Scientist: The target is the putative transcriptional regulator ycf27.

Target sequence: MSEAPVADTPTVLVVDDEEDLRDIMRRMLERKGYAALTAGDPDEAISVCRDHPGVIDVLVTDLTLPGGKSGGELAGTVIKMRPGTGVVFISGLPKDIAVTKGLVGDDALLVKKPFTADALLEALKRVLRDEAERDDPPPN

Starting antibody Fv: VH: EVQLVQSGAEVKKPGSSVKVSCKASGYISPKTWTHWVRQAPGQGLEWIGEINDYVNLENYNQKFKDRATLTVDKSTSTAYMELSSLRSEDTAVYYCARPSPFFSSAQILDIWGQGTLVTVSS VL: DIQMTQSPSSVSASVGDRVTITCKASQGISNDLAWYQQKPGKSPKLLIYAANNKQSGVPSRFSDSGSGTDFTLTISSLQPEDFATYFCQQYYSNVLTFGGGTKVEIK

Structure prediction before any mutation:
């Protein structure tokens, strides 16, 4: 019995407590051929990661989330649950300030608010390329 | 192929500190969790903690929380574990370990360093 | 912390014997268990994780079973290269814990 053909639609989980921004990002993604999952807080996001039967290719999360957990803490948990999931952060802070405050590391990919659809999509392309390189089989 | 190469064996006196290094060769994703585990002579394995520099997070086994410090130097692809206030019962082989991105959890430890023997004696 | 109780602590066996190692968790851990092999002077080597997901190159004679709290590693026909110490590890919680180990020795 052979496996089904390759799923070619990347799936993105978008996490932001602002419902309007969350909907805008979902629509941007869907127009560009991504499948979008959404969550309004870290607990909902973790439930999606636990329950979703398919691959989640990228987590897009606001650094500031309700319930006392940062987007960095959420990302750490998601990486443990799904090590192949790429991560893009969204923040009102410029990256250098977010790094200085210890919210993310130097290599973190961060999109500053306000952002264009092109900026978000470019970040997604970068992280998907990076994850594809990591998924290459090791040499024999 | 990723290899983790650790610093050499050390002999320490009680009350001092030790800093063990773990250098990765080959490609490693910046999101990778690095774990530290120790093994006393003739004993089992004991998890010390983990670090992820991409999200700037460190988690420790409560037993070691006040004495262990995990860091990463991204410029040299080197992780460090420092243990302070050493006692004779800290004599052990210390390992760094990392998961494969192909697993269903980053807490399944596929790639291990060769180990660093730390001997604490007066 | 989730305690992992592993038994026996050692077993003497001959080539060809069936060897069974058990691991018991202090609470339910679903299928979140890994088995490691460690030879003298070497680092642990991952064998099996998440109920019969074998690492590449692990022989078919190694299998595991169980879920929840009770888990078993079986070596169906022991080979000379299998004389080693075996550890279980739970990864259900954020604090990883290991069983005490089982040393498989030549009889």
């Amino acid at each position: 019995m052979s496996e089904a053909p390759v799923a070619d639609t990347p799936t993105v989980l978008v996490v932001d407590d602002e419902e309007d921004l969350r909907d805008i990002m979902r629509r941007m993604l869907e127009r560009k051929g991504y499948a979008a999952l959404t969550a309004g807080d870290p607990d909902e996001a973790i439930s999606v990661c636990r329950d979703h039967p398919g691959v989640i290719d990228v987590l897009v999360t606001d650094l500031t989330l309700p319930g006392g957990k940062s987007g960095g803490e959420l990302a750490g948990t998601v990486i443990k649950m799904r090590p192949g999931t790429g991560v893009v952060f969204i923040s009102g802070l410029p990256k250098d300030i977010a790094v200085t405050k210890g919210l993310v590391g130097d290599d973190a990919l961060l999109v500053k608010k306000p952002f264009t659809a092109d900026a978000l999509l470019e970040a997604l392309k970068r992280v998907l390329r990076d994850e594809a390189e990591r998924d290459d089989p090791p040499p024999n | 192929e990723v290899q983790l190469v650790q610093s050499g064996a050390e002999v320490k006196k009680p009350g001092s500190s030790v800093k063990v290094s773990c250098k990765a060769s080959g490609y490693i994703s910046p999101k990778t969790w690095t774990h530290w585990v120790r093994q006393a002579p003739g004993q089992g394995l004991e998890w010390i903690g983990e670090i992820n520099d991409y999200v700037n997070l460190e988690n420790y086994n409560q037993k070691f929380k006040d004495r262990a410090t995990l860091t990463v130097d991204k410029s040299t692809s080197t992780a460090y574990m420092e243990l302070s206030s050493l006692r004779s019962e800290d004599t052990a082989v210390y390992y760094c370990a990392r998961p494969s991105p192909f697993f269903s959890s980053a807490q399944i430890l596929d790639i291990w360093g060769q180990g660093t023997l730390v001997t604490v004696s007066s | 912390d989730i305690q992992m109780t592993q038994s026996p602590s050692s077993v003497s066996a001959s080539v060809g014997d069936r060897v069974t190692i058990t691991c018991k968790a202090s609470q339910g851990i679903s299928n979140d268990l890994a088995w490691y092999q460690q030879k003298p002077g070497k680092s642990p080597k991952l064998l099996i994780y998440a109920a019969n997901n074998k690492q590449s190159g692990v022989p078919s004679r190694f299998s595991d079973s169980g879920s929840g709290t009770d888990f078993t590693l079986t070596i169906s026909s022991l080979q000379p290269e299998d004389f080693a110490t075996y550890f279980c590890q739970q990864y259900y919680s954020n604090v990883l814990t290991f069983g005490g180990g089982t040393k498989v020795e030549i009889k």

Colleague: Every structure and binding effect here is inferred by computation, not observed experimentally.

Scientist: Numbering each chain sequentially, what do heavy p.Trp33Gln and p.Phe103Thr do together? Trp33 rests against target Gly76 and Lys80, while Phe103 grazes target Pro83.

Colleague: Computed binding falls sharply, so the starting design remains our reference. No reliable pose emerges. Losing the tryptophan's broad packing surface is a plausible cause, but the mutations aren't separated.

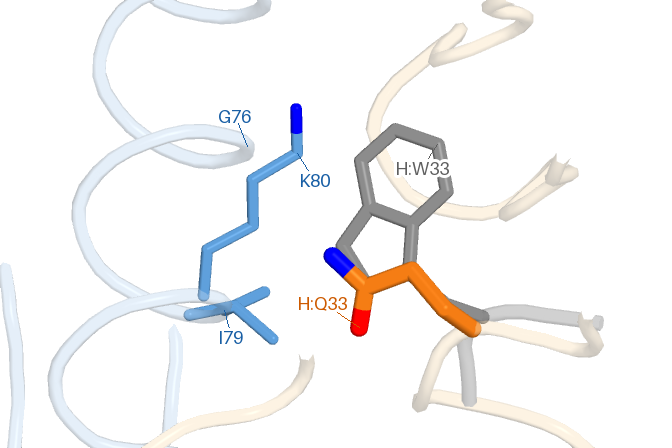
Heavy p.Trp33Gln, old side chain gray and new orange, with target Gly76, Ile79 and Lys80 in blue. These views use one predicted model apiece and draw its polar contacts as dashes; a bond that most other predictions lack is treated as absent in the text.

Scientist: What about heavy p.Asn59Ser with p.Ser105Val? Both original residues brush target Lys80, and Ser105 also brushes target Pro83.

Colleague: This candidate ranks far lower and is dropped. The antibody cannot be placed with confidence, so contacts can't tell us why.

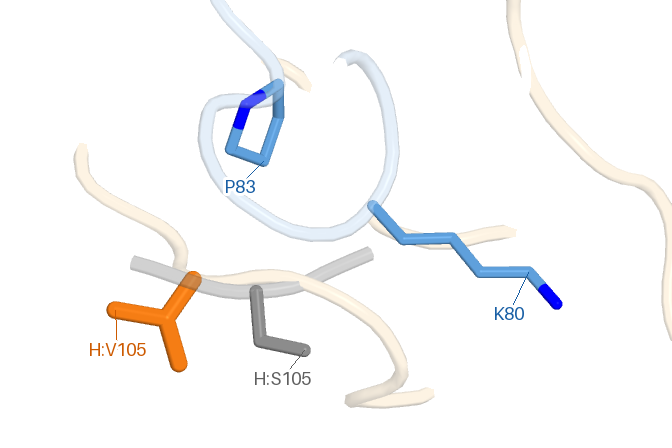
Heavy p.Ser105Val beside target Lys80 and Pro83.

Scientist: And heavy p.Pro101Lys with p.Phe102Tyr, in CDR-H3? The proline skims target Pro83, Gly84, Arg134 and Asp135; the phenylalanine leans on target Asp135.

Colleague: The modelled interface improves, making this the reference. Heavy Lys101 hydrogen-bonds to target Asp136 and the Glu131 backbone, and lies against Arg134. Heavy Tyr102 covers target Asp136 through Pro139. Aromatic rings suit prolines and lysine suits acidic surroundings, so either mutation could help hold the target's tail.

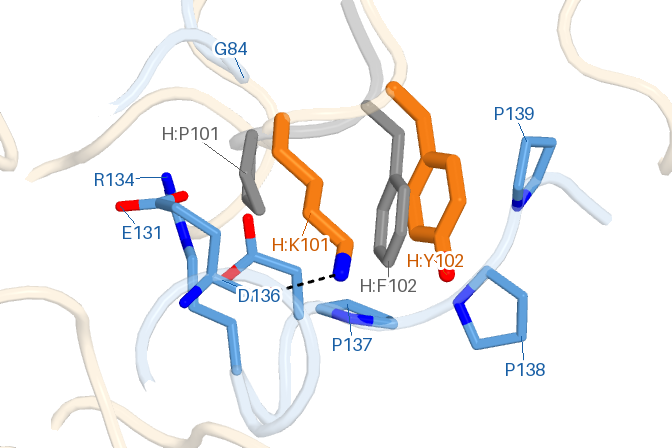
Heavy p.Pro101Lys and p.Phe102Tyr with target Glu131, Arg134 and Asp136 through Pro139.

Scientist: Heavy Gln107 only just reaches target Lys80. How does p.Gln107Asn fare?

Colleague: It comes out ahead in the prediction and is kept. Asparagine packs against that lysine and hydrogen-bonds to it, although light Ser56 loses a bond to the target Asn140 backbone. The shorter side chain probably positions its amide better.

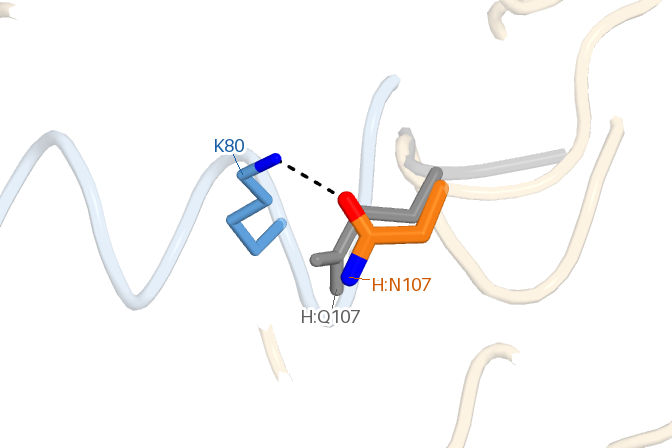
Heavy p.Gln107Asn beside target Lys80.

Scientist: In CDR-L2, light Gln55 grazes target Asn140. What does p.Gln55Met do?

Colleague: The ranking is essentially unchanged, and the reference stays. Methionine makes the same marginal contact, suggesting little depends on this side chain.

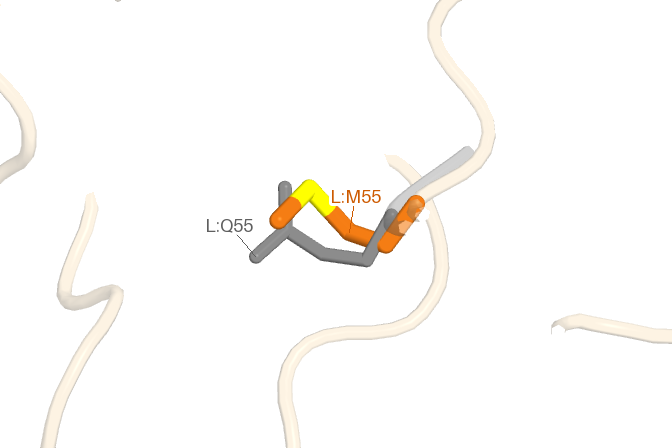
The site of light p.Gln55Met.

Scientist: Heavy Tyr102 lies along target Asp136 through Pro139. What happens with p.Tyr102Gly?

Colleague: Computed binding goes down, so tyrosine stays. Glycine makes no lasting contact, and heavy Tyr27 loses a backbone hydrogen bond to target Asp135. The ring may steady the tail for other residues to grip.

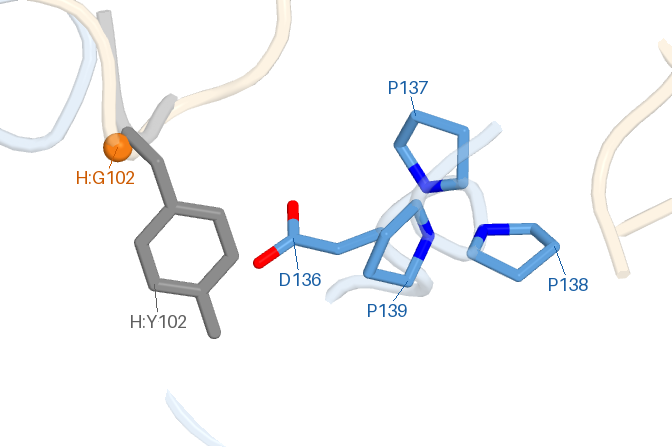
Heavy p.Tyr102Gly with target Asp136 through Pro139.

Scientist: And heavy p.Ser105Val alone? The serine lightly touches target Lys80 and Pro83.

Colleague: It falls far behind in the prediction and is discarded. Valine skims those residues and target Met81, but contacts weaken elsewhere: heavy Tyr27 loses a bond to target Asp135, and heavy Lys31 and Asn107 stop packing against target Glu131 and Lys80, respectively. A nonpolar side chain branching near the backbone may distort the loop.

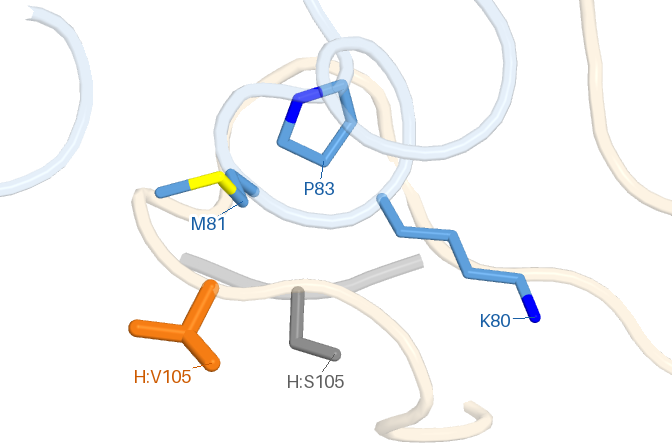
Heavy p.Ser105Val with target Lys80, Met81 and Pro83.

Scientist: Consider heavy p.Lys31Leu with p.Lys101Ile. Lys31 contacts target Gly86 and Val87 and salt-bridges Glu131; Lys101 engages target Gly84, Glu131, Arg134 and Asp136.

Colleague: The modelled interface deteriorates severely, so both lysines stay. The antibody adopts another pose, with the leucine on target Glu73 and Leu74 and the isoleucine on target Val104. The lysines' polar contacts probably help set the orientation, though their shares are unresolved.

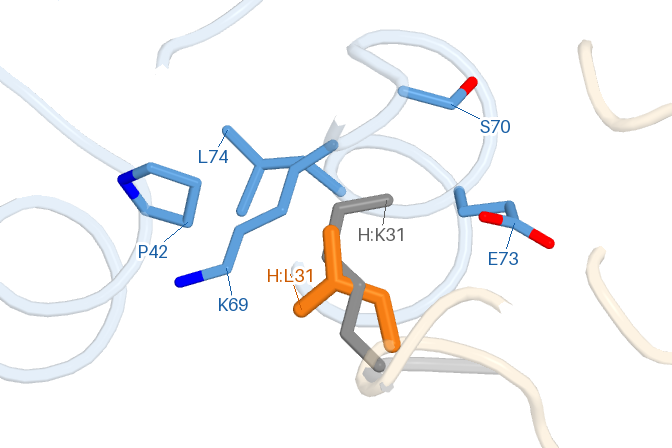
Heavy p.Lys31Leu, with the old binder overlaid on the new pose, near target Glu73 and Leu74.

Scientist: Heavy Asn107 packs against target Lys80 and hydrogen-bonds to it. What about p.Asn107Trp?

Colleague: That candidate ranks lower and isn't kept. Tryptophan retains the packing without the bond. New contacts appear, from heavy Glu1 to target Pro137 and heavy Trp33 to the target Gly76 backbone, but a well-placed acceptor for the lysine apparently matters more.

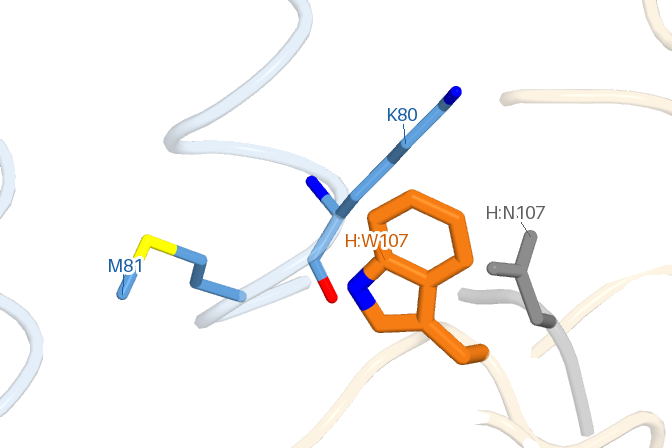
Heavy p.Asn107Trp beside target Lys80 and Met81.

Scientist: Heavy Ser100 brushes target Pro83, Asp136 and Pro137. How does p.Ser100Asn compare?

Colleague: Computed binding goes up, and the mutation joins the reference. Asparagine hydrogen-bonds to the backbone of target Pro137, probably spanning a gap too long for serine.

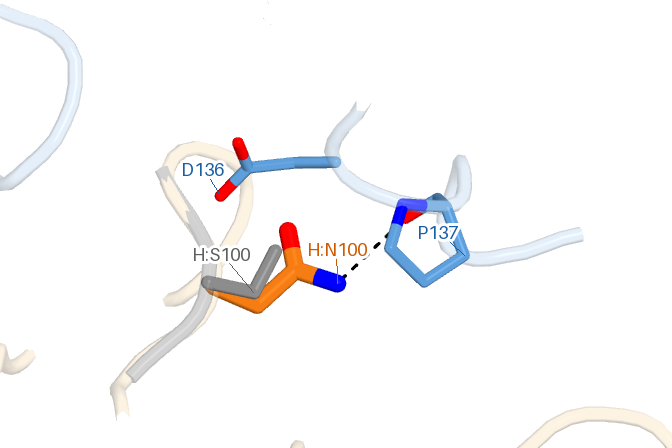
Heavy p.Ser100Asn with target Asp136 and Pro137.

Scientist: What of heavy p.Lys101Asp? The lysine bonds to target Gly84, Glu131 and Asp136 and rests against Arg134.

Colleague: It comes out behind in the prediction, so lysine remains. Aspartate keeps the backbone bond to target Gly84 and gains a salt bridge with Arg134, but sits near the negative Glu131. Heavy Val2 and Tyr27 also lose tail contacts. Repulsion and a looser tail seem to outweigh the bridge.

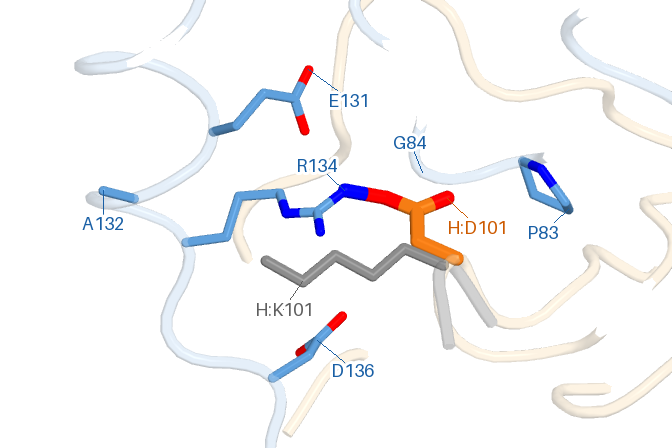
Heavy p.Lys101Asp among target Gly84, Glu131, Arg134 and Asp136.

Scientist: In CDR-H2, heavy Asp53 sits near target Asp107. What follows from p.Asp53Ser?

Colleague: The candidate ranks higher and becomes the reference. Serine merely grazes target Gly105, while heavy Val55 gains packing against target Gly72. The likely benefit is relief of repulsion between two carboxylates.

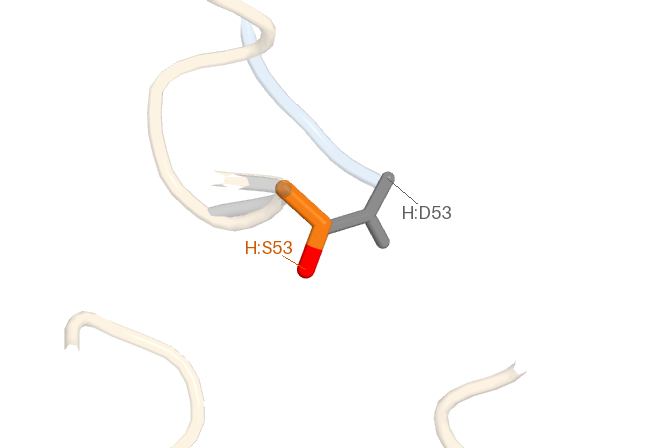
The site of heavy p.Asp53Ser.

Scientist: And heavy p.Tyr54Asn? The tyrosine nestles against target Val87, Phe89, Asp107 and Ala108, and bonds to the backbones of Val87, Gly105 and Leu109.

Colleague: Computed binding drops steeply, and tyrosine is retained. Asparagine keeps only the target Gly105 bond and Asp107 packing. Heavy CDR-H1 loses contacts, though CDR-H3 gains some. Asparagine is presumably too short to fill the site and reach the backbone groups that the hydroxyl engages.

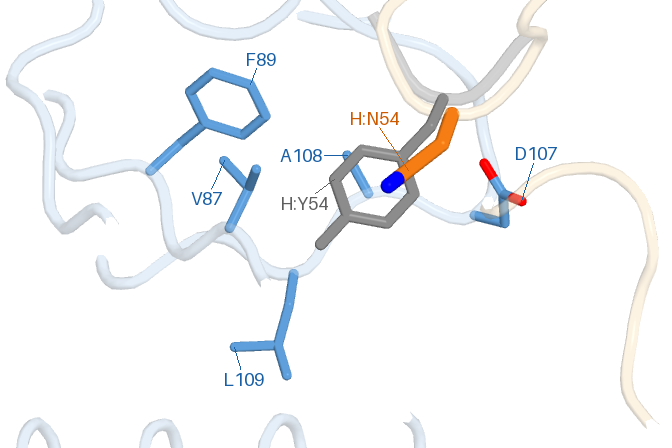
Heavy p.Tyr54Asn with target Val87, Phe89 and Asp107 through Leu109.

Scientist: Heavy Tyr27 lies against target Glu133 and Arg134, its backbone bonding to Asp135. What does p.Tyr27Arg change?

Colleague: The prediction is about level, so the reference stands. Arginine keeps the target Glu133 contact and the backbone bonds, which may explain the tolerance. Heavy Arg98 gains a salt bridge with target Asp136 but approaches the like-charged Arg134.

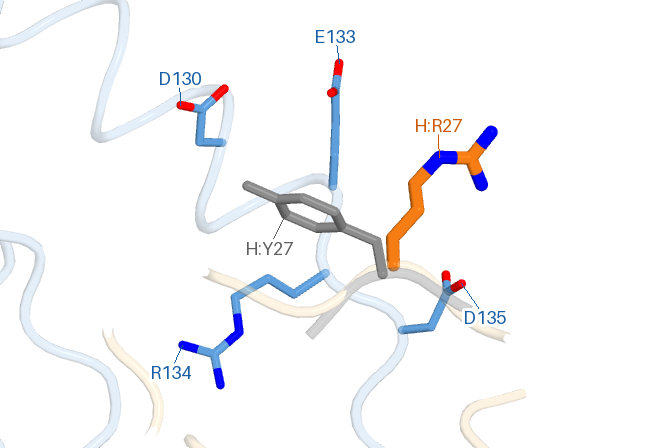
Heavy p.Tyr27Arg near target Asp130, Glu133, Arg134 and Asp135.

Scientist: Heavy Ser105 skims target Lys80, Met81 and Pro83. How about p.Ser105Asn?

Colleague: Computed binding holds roughly steady, and serine stays. Asparagine brushes target Lys80 and Pro83. Since it too is larger than serine, valine's penalty probably reflects branching or lost polarity more than size.

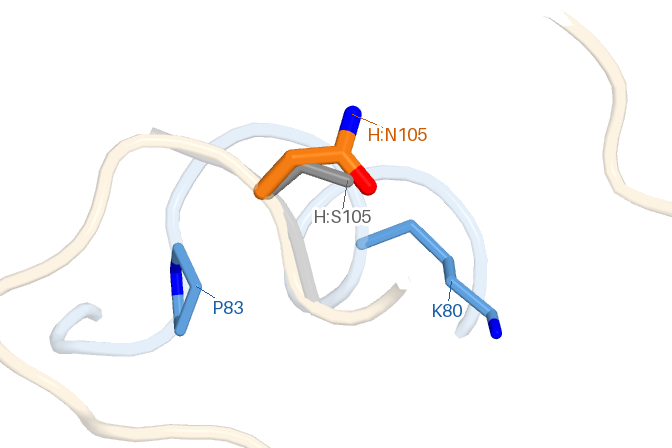
Heavy p.Ser105Asn beside target Lys80 and Pro83.

Scientist: Which design leads overall?

Colleague: The one carrying heavy p.Asp53Ser, p.Ser100Asn, p.Pro101Lys, p.Phe102Tyr and p.Gln107Asn. It ranks far above the start, with a confidently predicted interface.

Its sequences are: VH: EVQLVQSGAEVKKPGSSVKVSCKASGYISPKTWTHWVRQAPGQGLEWIGEINSYVNLENYNQKFKDRATLTVDKSTSTAYMELSSLRSEDTAVYYCARPNKYFSSANILDIWGQGTLVTVSS VL: DIQMTQSPSSVSASVGDRVTITCKASQGISNDLAWYQQKPGKSPKLLIYAANNKQSGVPSRFSDSGSGTDFTLTISSLQPEDFATYFCQQYYSNVLTFGGGTKVEIK

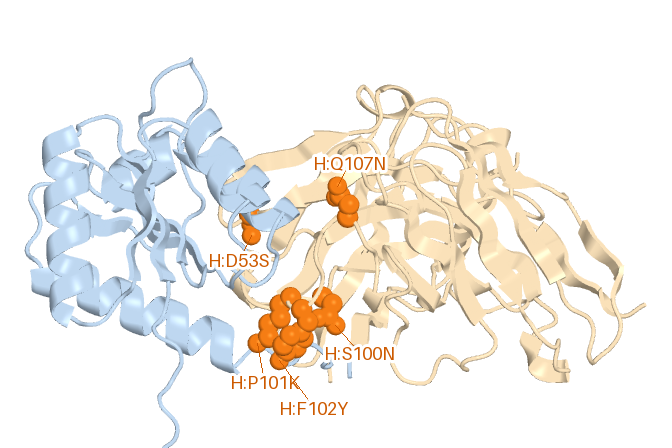
The final complex, target pale blue and binder pale orange, with side chains changed from the start as orange spheres.

Scientist: So what does this target want from a binder?

Colleague: The predictions favor an interface carried mainly by the heavy chain. Heavy Tyr54 supplies a ring and hydroxyl against the target's strands. Target Lys80 is met by a short amide at heavy 107, alongside heavy Glu50 and Trp33, whose individual contributions are untested. Around target Glu131, heavy Lys101 and probably Lys31 are preferred. The proline-rich tail suits an amide at heavy 100 and an aromatic ring at heavy 102.

They also favor a small neutral residue at heavy 53 and a small polar one at heavy 105. On that chain, they argue against acids at 53 or 101, valine at 105, tryptophan at 107, and removing the rings at 54 or 102.